The target is the DUF6378 domain-containing protein.

Target sequence: MKREELLTKAAETVCGSREQAHGNPEGTFERIALAWSAYLDIELTTADVAVMMILFKTARLKGNPKHIDSWIDIAGYAACGAEVATSKERID

Starting minibinder sequence: RRRLHSHLSRSERLDPLLDYIFEDADRFGLSNDEIVELAVAAATGDDSPLSPRARRVDGAFAGYPLMALLAGAVLFTGDLDEVARRIRNR

A model of the two together, with the target as the first chain:
């Protein structure tokens, strides 16, 4: 898969069908952050969720570097992570 | 917040996370064995044993809460066998 094609697929995932299925990334990541924070007894942010999911997908690629969905997911989580991290004007 | 759960069993601290996992898994009609297959895929990176239905969940929706919650359960406990056991006993 060419790099341009991969970026197109990642954009479709995070902007199209994913938004229809999950709503915006901020709300989904908040729920994940709350669940993980409660278990770990450590306060995690929505940006932390994105970074940790990138690391999880990186581990998948170590086991199978041809798993293209993991490459696409890393691109998508990076985009969502950047968005949630730069939306700091939001009221708590 | 301080660690208020240091005296709880690993099983007790995992319960709320498992509740979220099962709530989300119900939307896909997944059996407990299929949820275990997904947990194994999350832990090992090997998706070759997944059933067709579980494979669609693993690959179709990158930001799905279910896969994030499963990954957390395995990574934070460090104990795939315990997570699998807890899922099967639900």

All structures, and every gain, loss or tie in binding, are computed rather than measured.

## Trial 1: P65T and F76Y

Following P65T and F76Y in the binder's helix 4, predicted binding falls far below that of the starting design, which remains the template. Originally, P65 rests against target T28, and F76 sits among target W36, Y39, L40 and M52. The variant cannot be placed reliably. A hydroxyl may be costly in that hydrophobic pocket, although either change could be responsible.

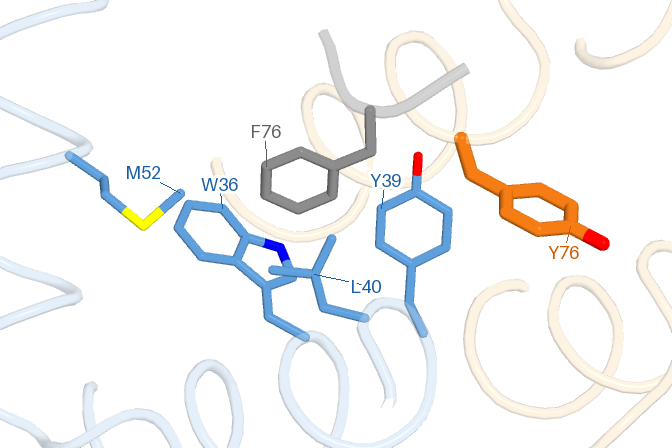
F76Y beside target W36, Y39, L40 and M52, with the old side chain gray, the new one orange and target residues blue. Dashes in these pictures mark polar contacts in a single prediction; the description keeps to bonds found in a majority of the models.

## Trial 2: D58K and G59K

Incorporating D58K and G59K in helix 3 is expected to reduce affinity sharply. In the template, D58 forms a salt bridge with target R60, while G59 grazes target D69. No dependable complex emerges. Lysine at 58 would turn attraction to R60 into repulsion, a plausible cause.

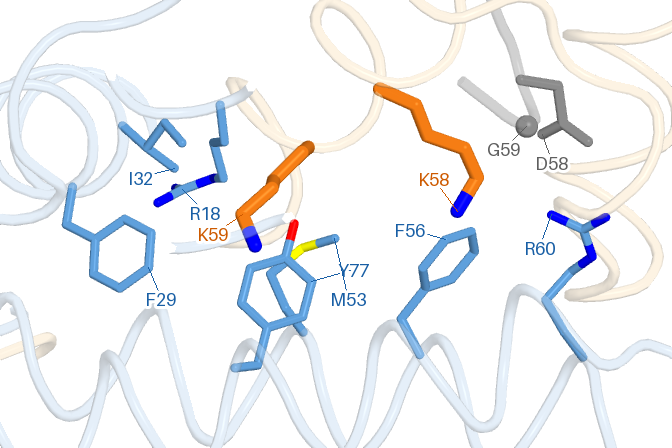
D58K and G59K laid onto the template's pose, with target residues including F56, R60 and Y77.

## Trial 3: P65Q, A68M and F76I

The binder with P65Q, A68M and F76I is predicted to underperform the template by a wide margin, and its placement is uncertain. All three changes fall on the contact face of helix 4. A68 fits against target I32 and M53, with its backbone hydrogen-bonded to target W36. Methionine may be too long for so close an approach, and isoleucine may fill the F76 pocket poorly.

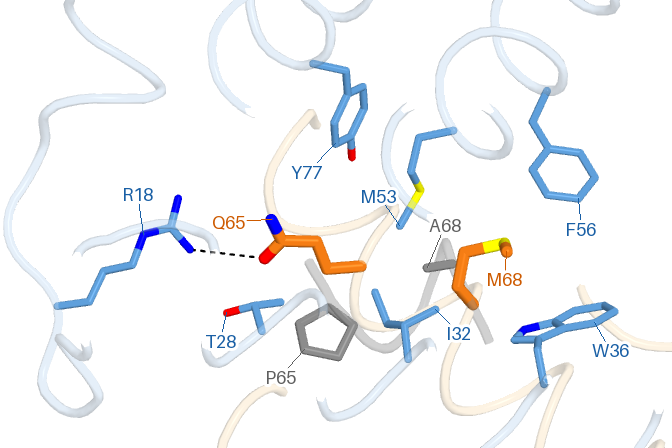
A68M and P65Q near target T28, I32, W36 and M53.

## Trial 4: Y20N and G72S

The Y20N and G72S variant, modelled with the target, is seemingly a weaker binder and has no well-defined pose. In the template, Y20 of helix 1 lies against target A35, and G72 of helix 4 just reaches target W36. Asparagine offers less nonpolar surface, while serine may crowd a spot where glycine leaves room.

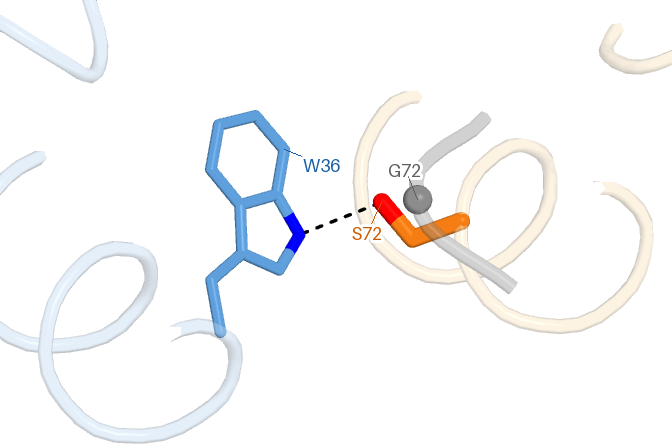
G72S beside target W36.

## Trial 5: F61V, Y64L and A68L

Following F61V, Y64L and A68L in helix 4, computed binding is greatly reduced, and the binder finds no reliable position. Of the three original residues, only A68 contacts the target consistently. Crowding by leucine near target I32, W36 and M53 is one possibility, but removing two aromatic rings may also matter.

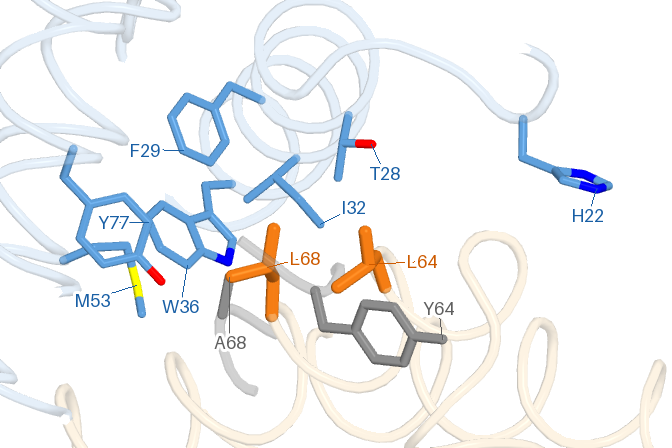
A68L and Y64L among target F29, I32, W36, M53 and Y77.

## Trial 6: G45Y, P65H and A68M

Incorporating G45Y, P65H and A68M is predicted to reduce affinity, leaving the new contacts unresolved. The backbone of loop residue G45 hydrogen-bonds to target R60 in the template, and tyrosine may disfavor that loop shape. The other changes put a polar ring at the position facing target T28 and again enlarge residue 68.

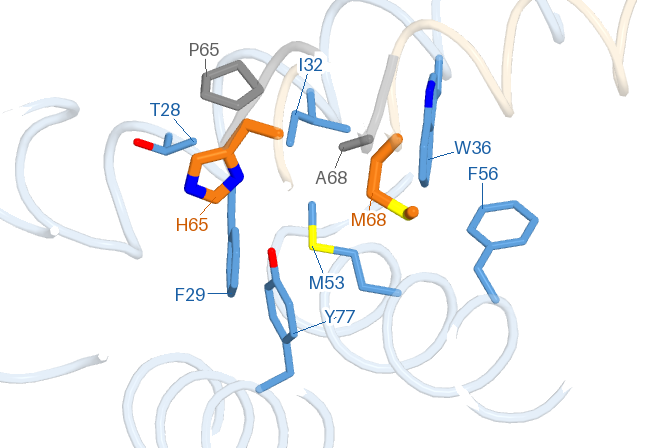
P65H and A68M near target T28, I32, W36 and M53.

## Trial 7: D47Q and F76M

The binder with D47Q and F76M falls far short of the template in predicted binding, with no trustworthy pose. Loop residue D47 originally forms a salt bridge with target R60 and a hydrogen bond with target H67. Glutamine removes the charge, and methionine replaces the flat ring at 76 with a flexible chain. Either loss could loosen the interface.

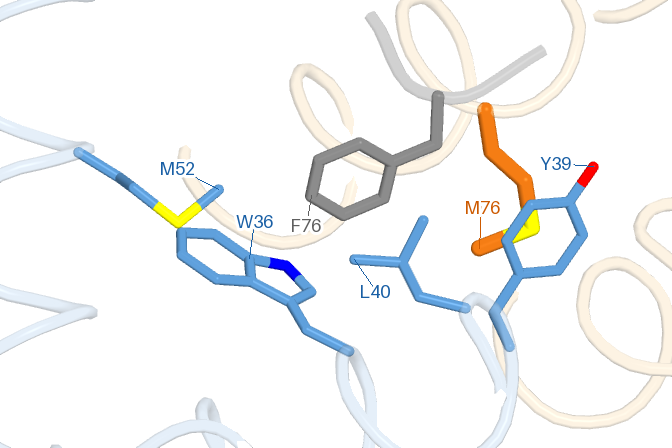
F76M laid onto the template's pose, beside target W36, Y39, L40 and M52.

## Trial 8: D58L and Y64M

The D58L and Y64M variant is modelled as a much weaker binder, and its position on the target is unclear. Leucine cannot keep the salt bridge between D58 and target R60. Y64 has no persistent target partner in this template, so the contacts do not explain any cost of replacing it.

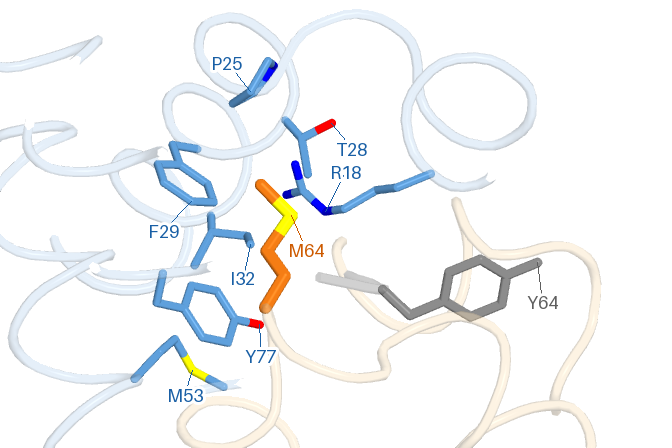
Y64M laid onto the template's pose, near target P25, T28, F29 and Y77.

## Trial 9: A41W and G59R

Following A41W in helix 2 and G59R in helix 3, predicted binding is enhanced. Where A41 only brushes target R60, W41 lies against target R60 and H67 and hydrogen-bonds to R60 through its backbone. R59 turns a marginal contact into salt bridges with target D69 and D73, which plausibly outweigh its closeness to the positive target K57.

The pose also shifts, bringing binder F61 against target P25 and T28, and binder D58 near the like-charged target D73. Neither change is tested alone, and both enter the new template.

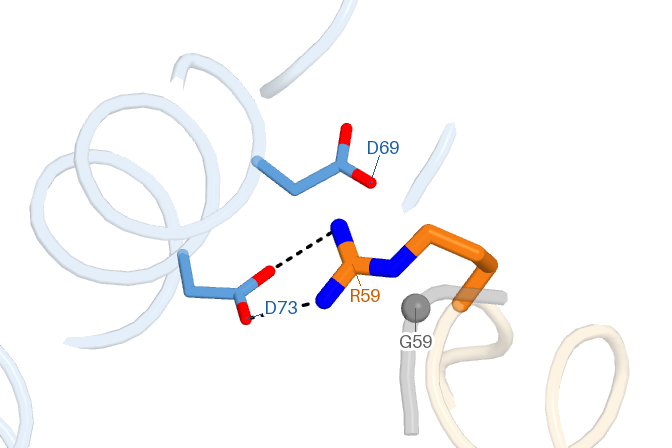
G59R beside target D69 and D73.

## Trial 10: R13W and Y20D

Incorporating R13W and Y20D in helix 1 is expected to lower affinity greatly. In the template, R13 rests on target Y39, and Y20 spans target R31 and A35. The variant has no settled binding mode. Aspartate could in principle pair with R31, but it lacks tyrosine's broad packing surface, and tryptophan may fit poorly beside Y39.

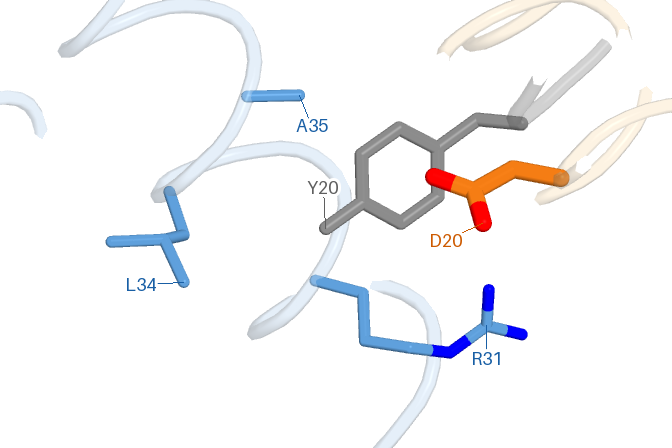
Y20D near target R31, L34 and A35.

## Trial 11: H5R and F61P

The binder with H5R and F61P is predicted to underperform the template. Loop residue H5 contacts target A38 and D41 and hydrogen-bonds to the A38 backbone, whereas R5 only skims A38. F61 covers target T13, V14, P25 and T28, whereas P61 hardly reaches target A21. Binder Y64 also loses target T13 and V14. The lost packing probably outweighs a new hydrogen bond from binder R13 to the target Y39 backbone.

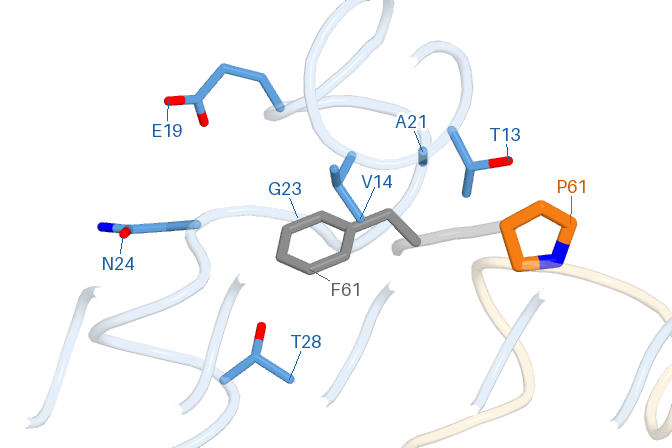
F61P near target T13, V14, A21 and T28.

## Trial 12: R59D and F76L

The R59D and F76L variant, modelled with the target, appears to bind far more weakly and cannot be positioned with confidence. Aspartate at 59 would face the acidic target D69 and D73, replacing salt bridges with likely repulsion. Leucine at 76 also offers less surface to the hydrophobic pocket, so the cost may be shared.

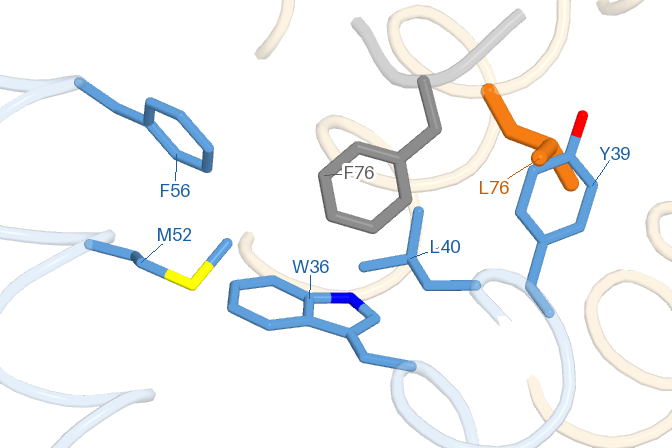
F76L laid onto the template's pose, among target W36, Y39, L40, M52 and F56.

## Trial 13: P16I and W41A

Following P16I and W41A, computed binding improves. P16 has no regular target contact, and I16 only grazes target A38, while restoring A41 gives up the contacts with target R60 and H67. Elsewhere, binder L17 gains target Y39, binder D58 moves clear of target D73, and binder A42 loses a backbone hydrogen bond to target R60.

The direct contacts do not explain the gain, though removing proline may steady helix 1. Both changes are carried forward alongside R59, suggesting that the tryptophan is dispensable.

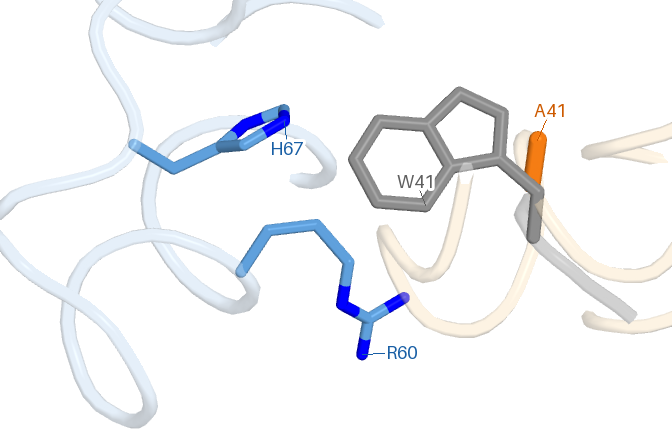
W41A beside target R60 and H67.

## Trial 14: I16Y, A42M and Y64E

Incorporating I16Y, A42M and Y64E is predicted to cut affinity substantially. Y16 settles against target A38, and residue 42 has no lasting contact before or after. Y64, by now nestled among target T13, V14, F29 and Y77, gives way to a glutamate that pairs with target K57 and hydrogen-bonds to Y77 but sits near the acidic target D73. These polar bonds may be poor compensation for aromatic packing.

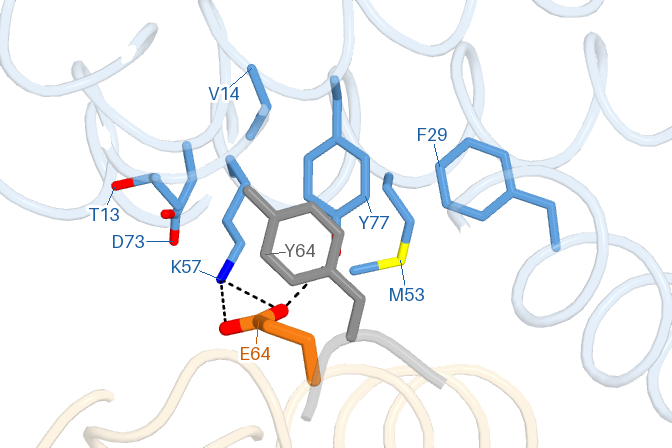
Y64E among target T13, V14, F29, K57, D73 and Y77.

## Trial 15: D24N and A62G

The binder with D24N and A62G is expected to trail the template by a large margin. D24 in helix 1 forms a salt bridge with target R31, which neutral N24 no longer engages, and binder Y20 loses R31 too. Residue 62 only brushes target Q20 in either form. The lost charge pair and glycine's tendency to destabilize helices may both contribute, despite a salt bridge gained between binder D58 and target R60.

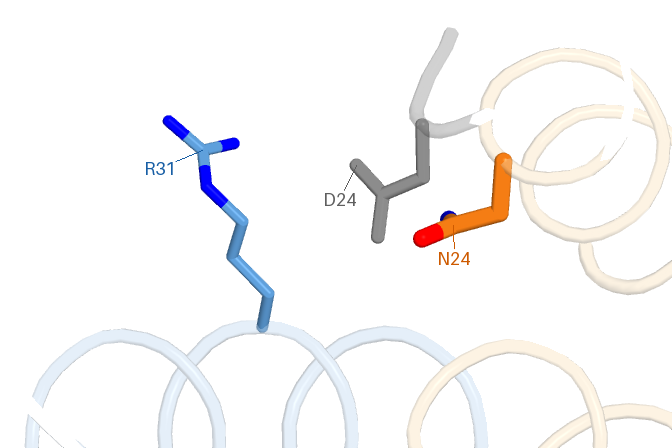
D24N beside target R31.

## Trial 16: R10E, R27K and F76L

The R10E, R27K and F76L variant is, as modelled, a much weaker binder. The helix 1 changes look benign: E10 turns a glancing contact with target Y39 into packing and a hydrogen bond, and K27 avoids the close approach of R27 to the positive target R31. L76, however, keeps target W36, Y39 and L40 but loses M52. An underfilled pocket is a reasonable inference, though F76L is not isolated.

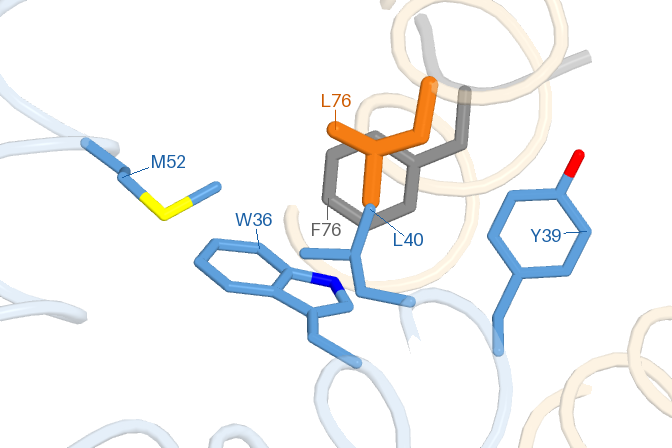
F76L beside target W36, Y39, L40 and M52.

## Trial 17: L4E, A43Y and P65F

Following L4E, A43Y and P65F, predicted binding is enhanced, and all three join the template. E4 drops a faint loop contact with target D41, and Y43 in helix 2 keeps the backbone hydrogen bond that alanine makes to target R60. F65 retains target I32 and exchanges target T28 for R31, while binder L69 gains target A35.

Broader nonpolar packing along helix 4 may explain the gain. It comes despite lost contacts between binder Y20 and target R31 and between binder F61 and target T13, and a broken salt bridge from binder E23 to R31.

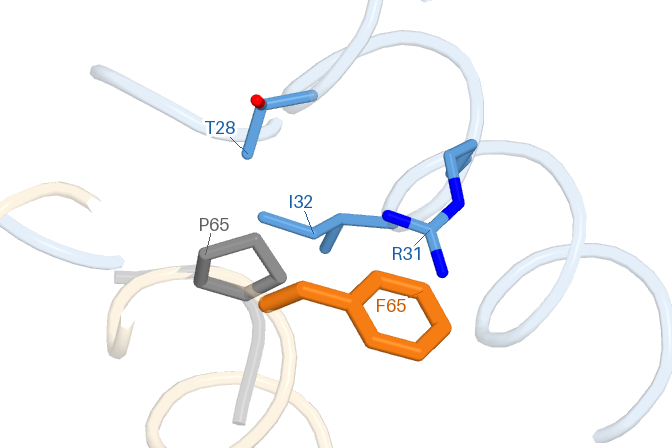
P65F near target T28, R31 and I32.

## Trial 18: H5Y and R13Y

Incorporating H5Y and R13Y is expected to weaken affinity severely, and no credible pose results. In the template, H5 touches target A38, while R13 lies along target Y39 and hydrogen-bonds to its backbone. A rigid ring at 13 may be unable to follow arginine's path, consistent with the earlier variant containing R13W.

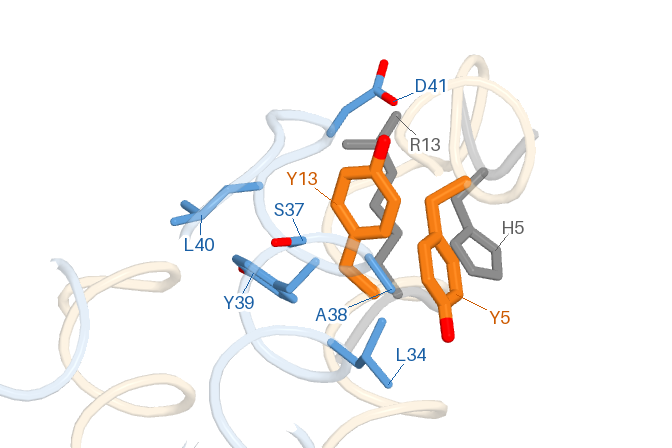
R13Y and H5Y laid onto the template's pose, near target A38, Y39 and D41.

## Trial 19: R13K and L75F

The binder with R13K and L75F roughly matches the template in predicted binding. K13 stays against target Y39 without the hydrogen bond, and F75 in helix 4 adds target A59 to leucine's contact with target F56. Binder R3 gains target D41, but binder Y43, F61 and Y64 lose their links to target R60, V14 and F29, respectively. Gains and losses may cancel, and neither change is kept.

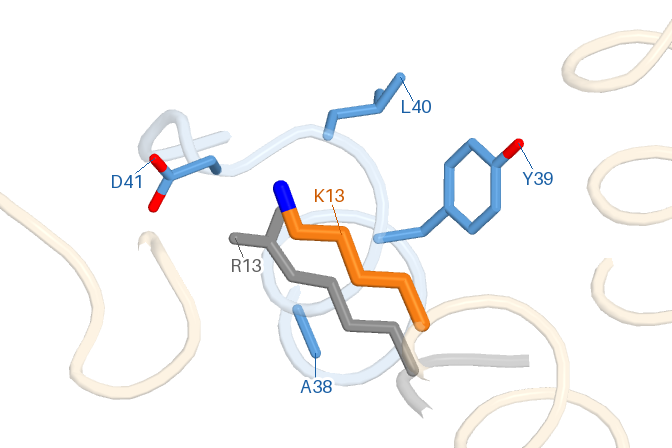
R13K near target A38, Y39, L40 and D41.

## The resulting design

The best design is the trial 17 variant, which differs from the start by L4E, P16I, A43Y, G59R and P65F. Its predicted binding is far better than the start's, and its interface is modelled with confidence.

Final sequence: RRREHSHLSRSERLDILLDYIFEDADRFGLSNDEIVELAVAAYTGDDSPLSPRARRVDRAFAGYFLMALLAGAVLFTGDLDEVARRIRNR

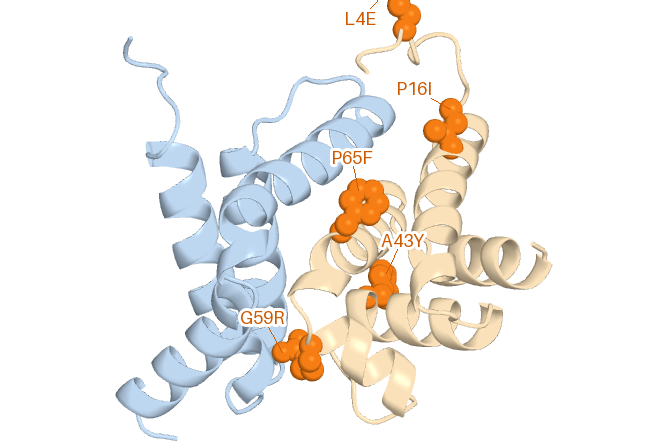
The whole final complex, with the target pale blue, the binder pale orange and side chains that differ from the start as orange spheres.

## What the predictions favor

Because every trial combines changes, preferences at single positions are inferences. The predictions favor a hydrophobic, largely aromatic face on binder helix 4. F76 fills the pocket of target W36, Y39, L40 and M52, F61 and Y64 cover the surface around target V14, and F65 meets target R31 and I32. Between them, a small alanine suits position 68, while either leucine or phenylalanine at 75 can cover target F56.

Around this core, the predictions favor complementary charges: arginine at 59 for target D69 and D73, and aspartate at 24 for target R31. A long, flexible arginine or lysine at 13 suits target Y39, with binder L17 and Y20 covering target A35. The backbones of binder residues 42 and 43 hold target R60, and binder D47 hydrogen-bonds to target H67.

Lower predicted affinity accompanies bulk at 68, polar residues at 65, aromatic rings at 13, an acid at 59, and loss of the rings at 20, 61 or 64 or the acids at 24, 47 or 58. Replacing F76 deserves particular caution, since every variant with tyrosine, isoleucine, methionine or leucine there is predicted to bind far more weakly.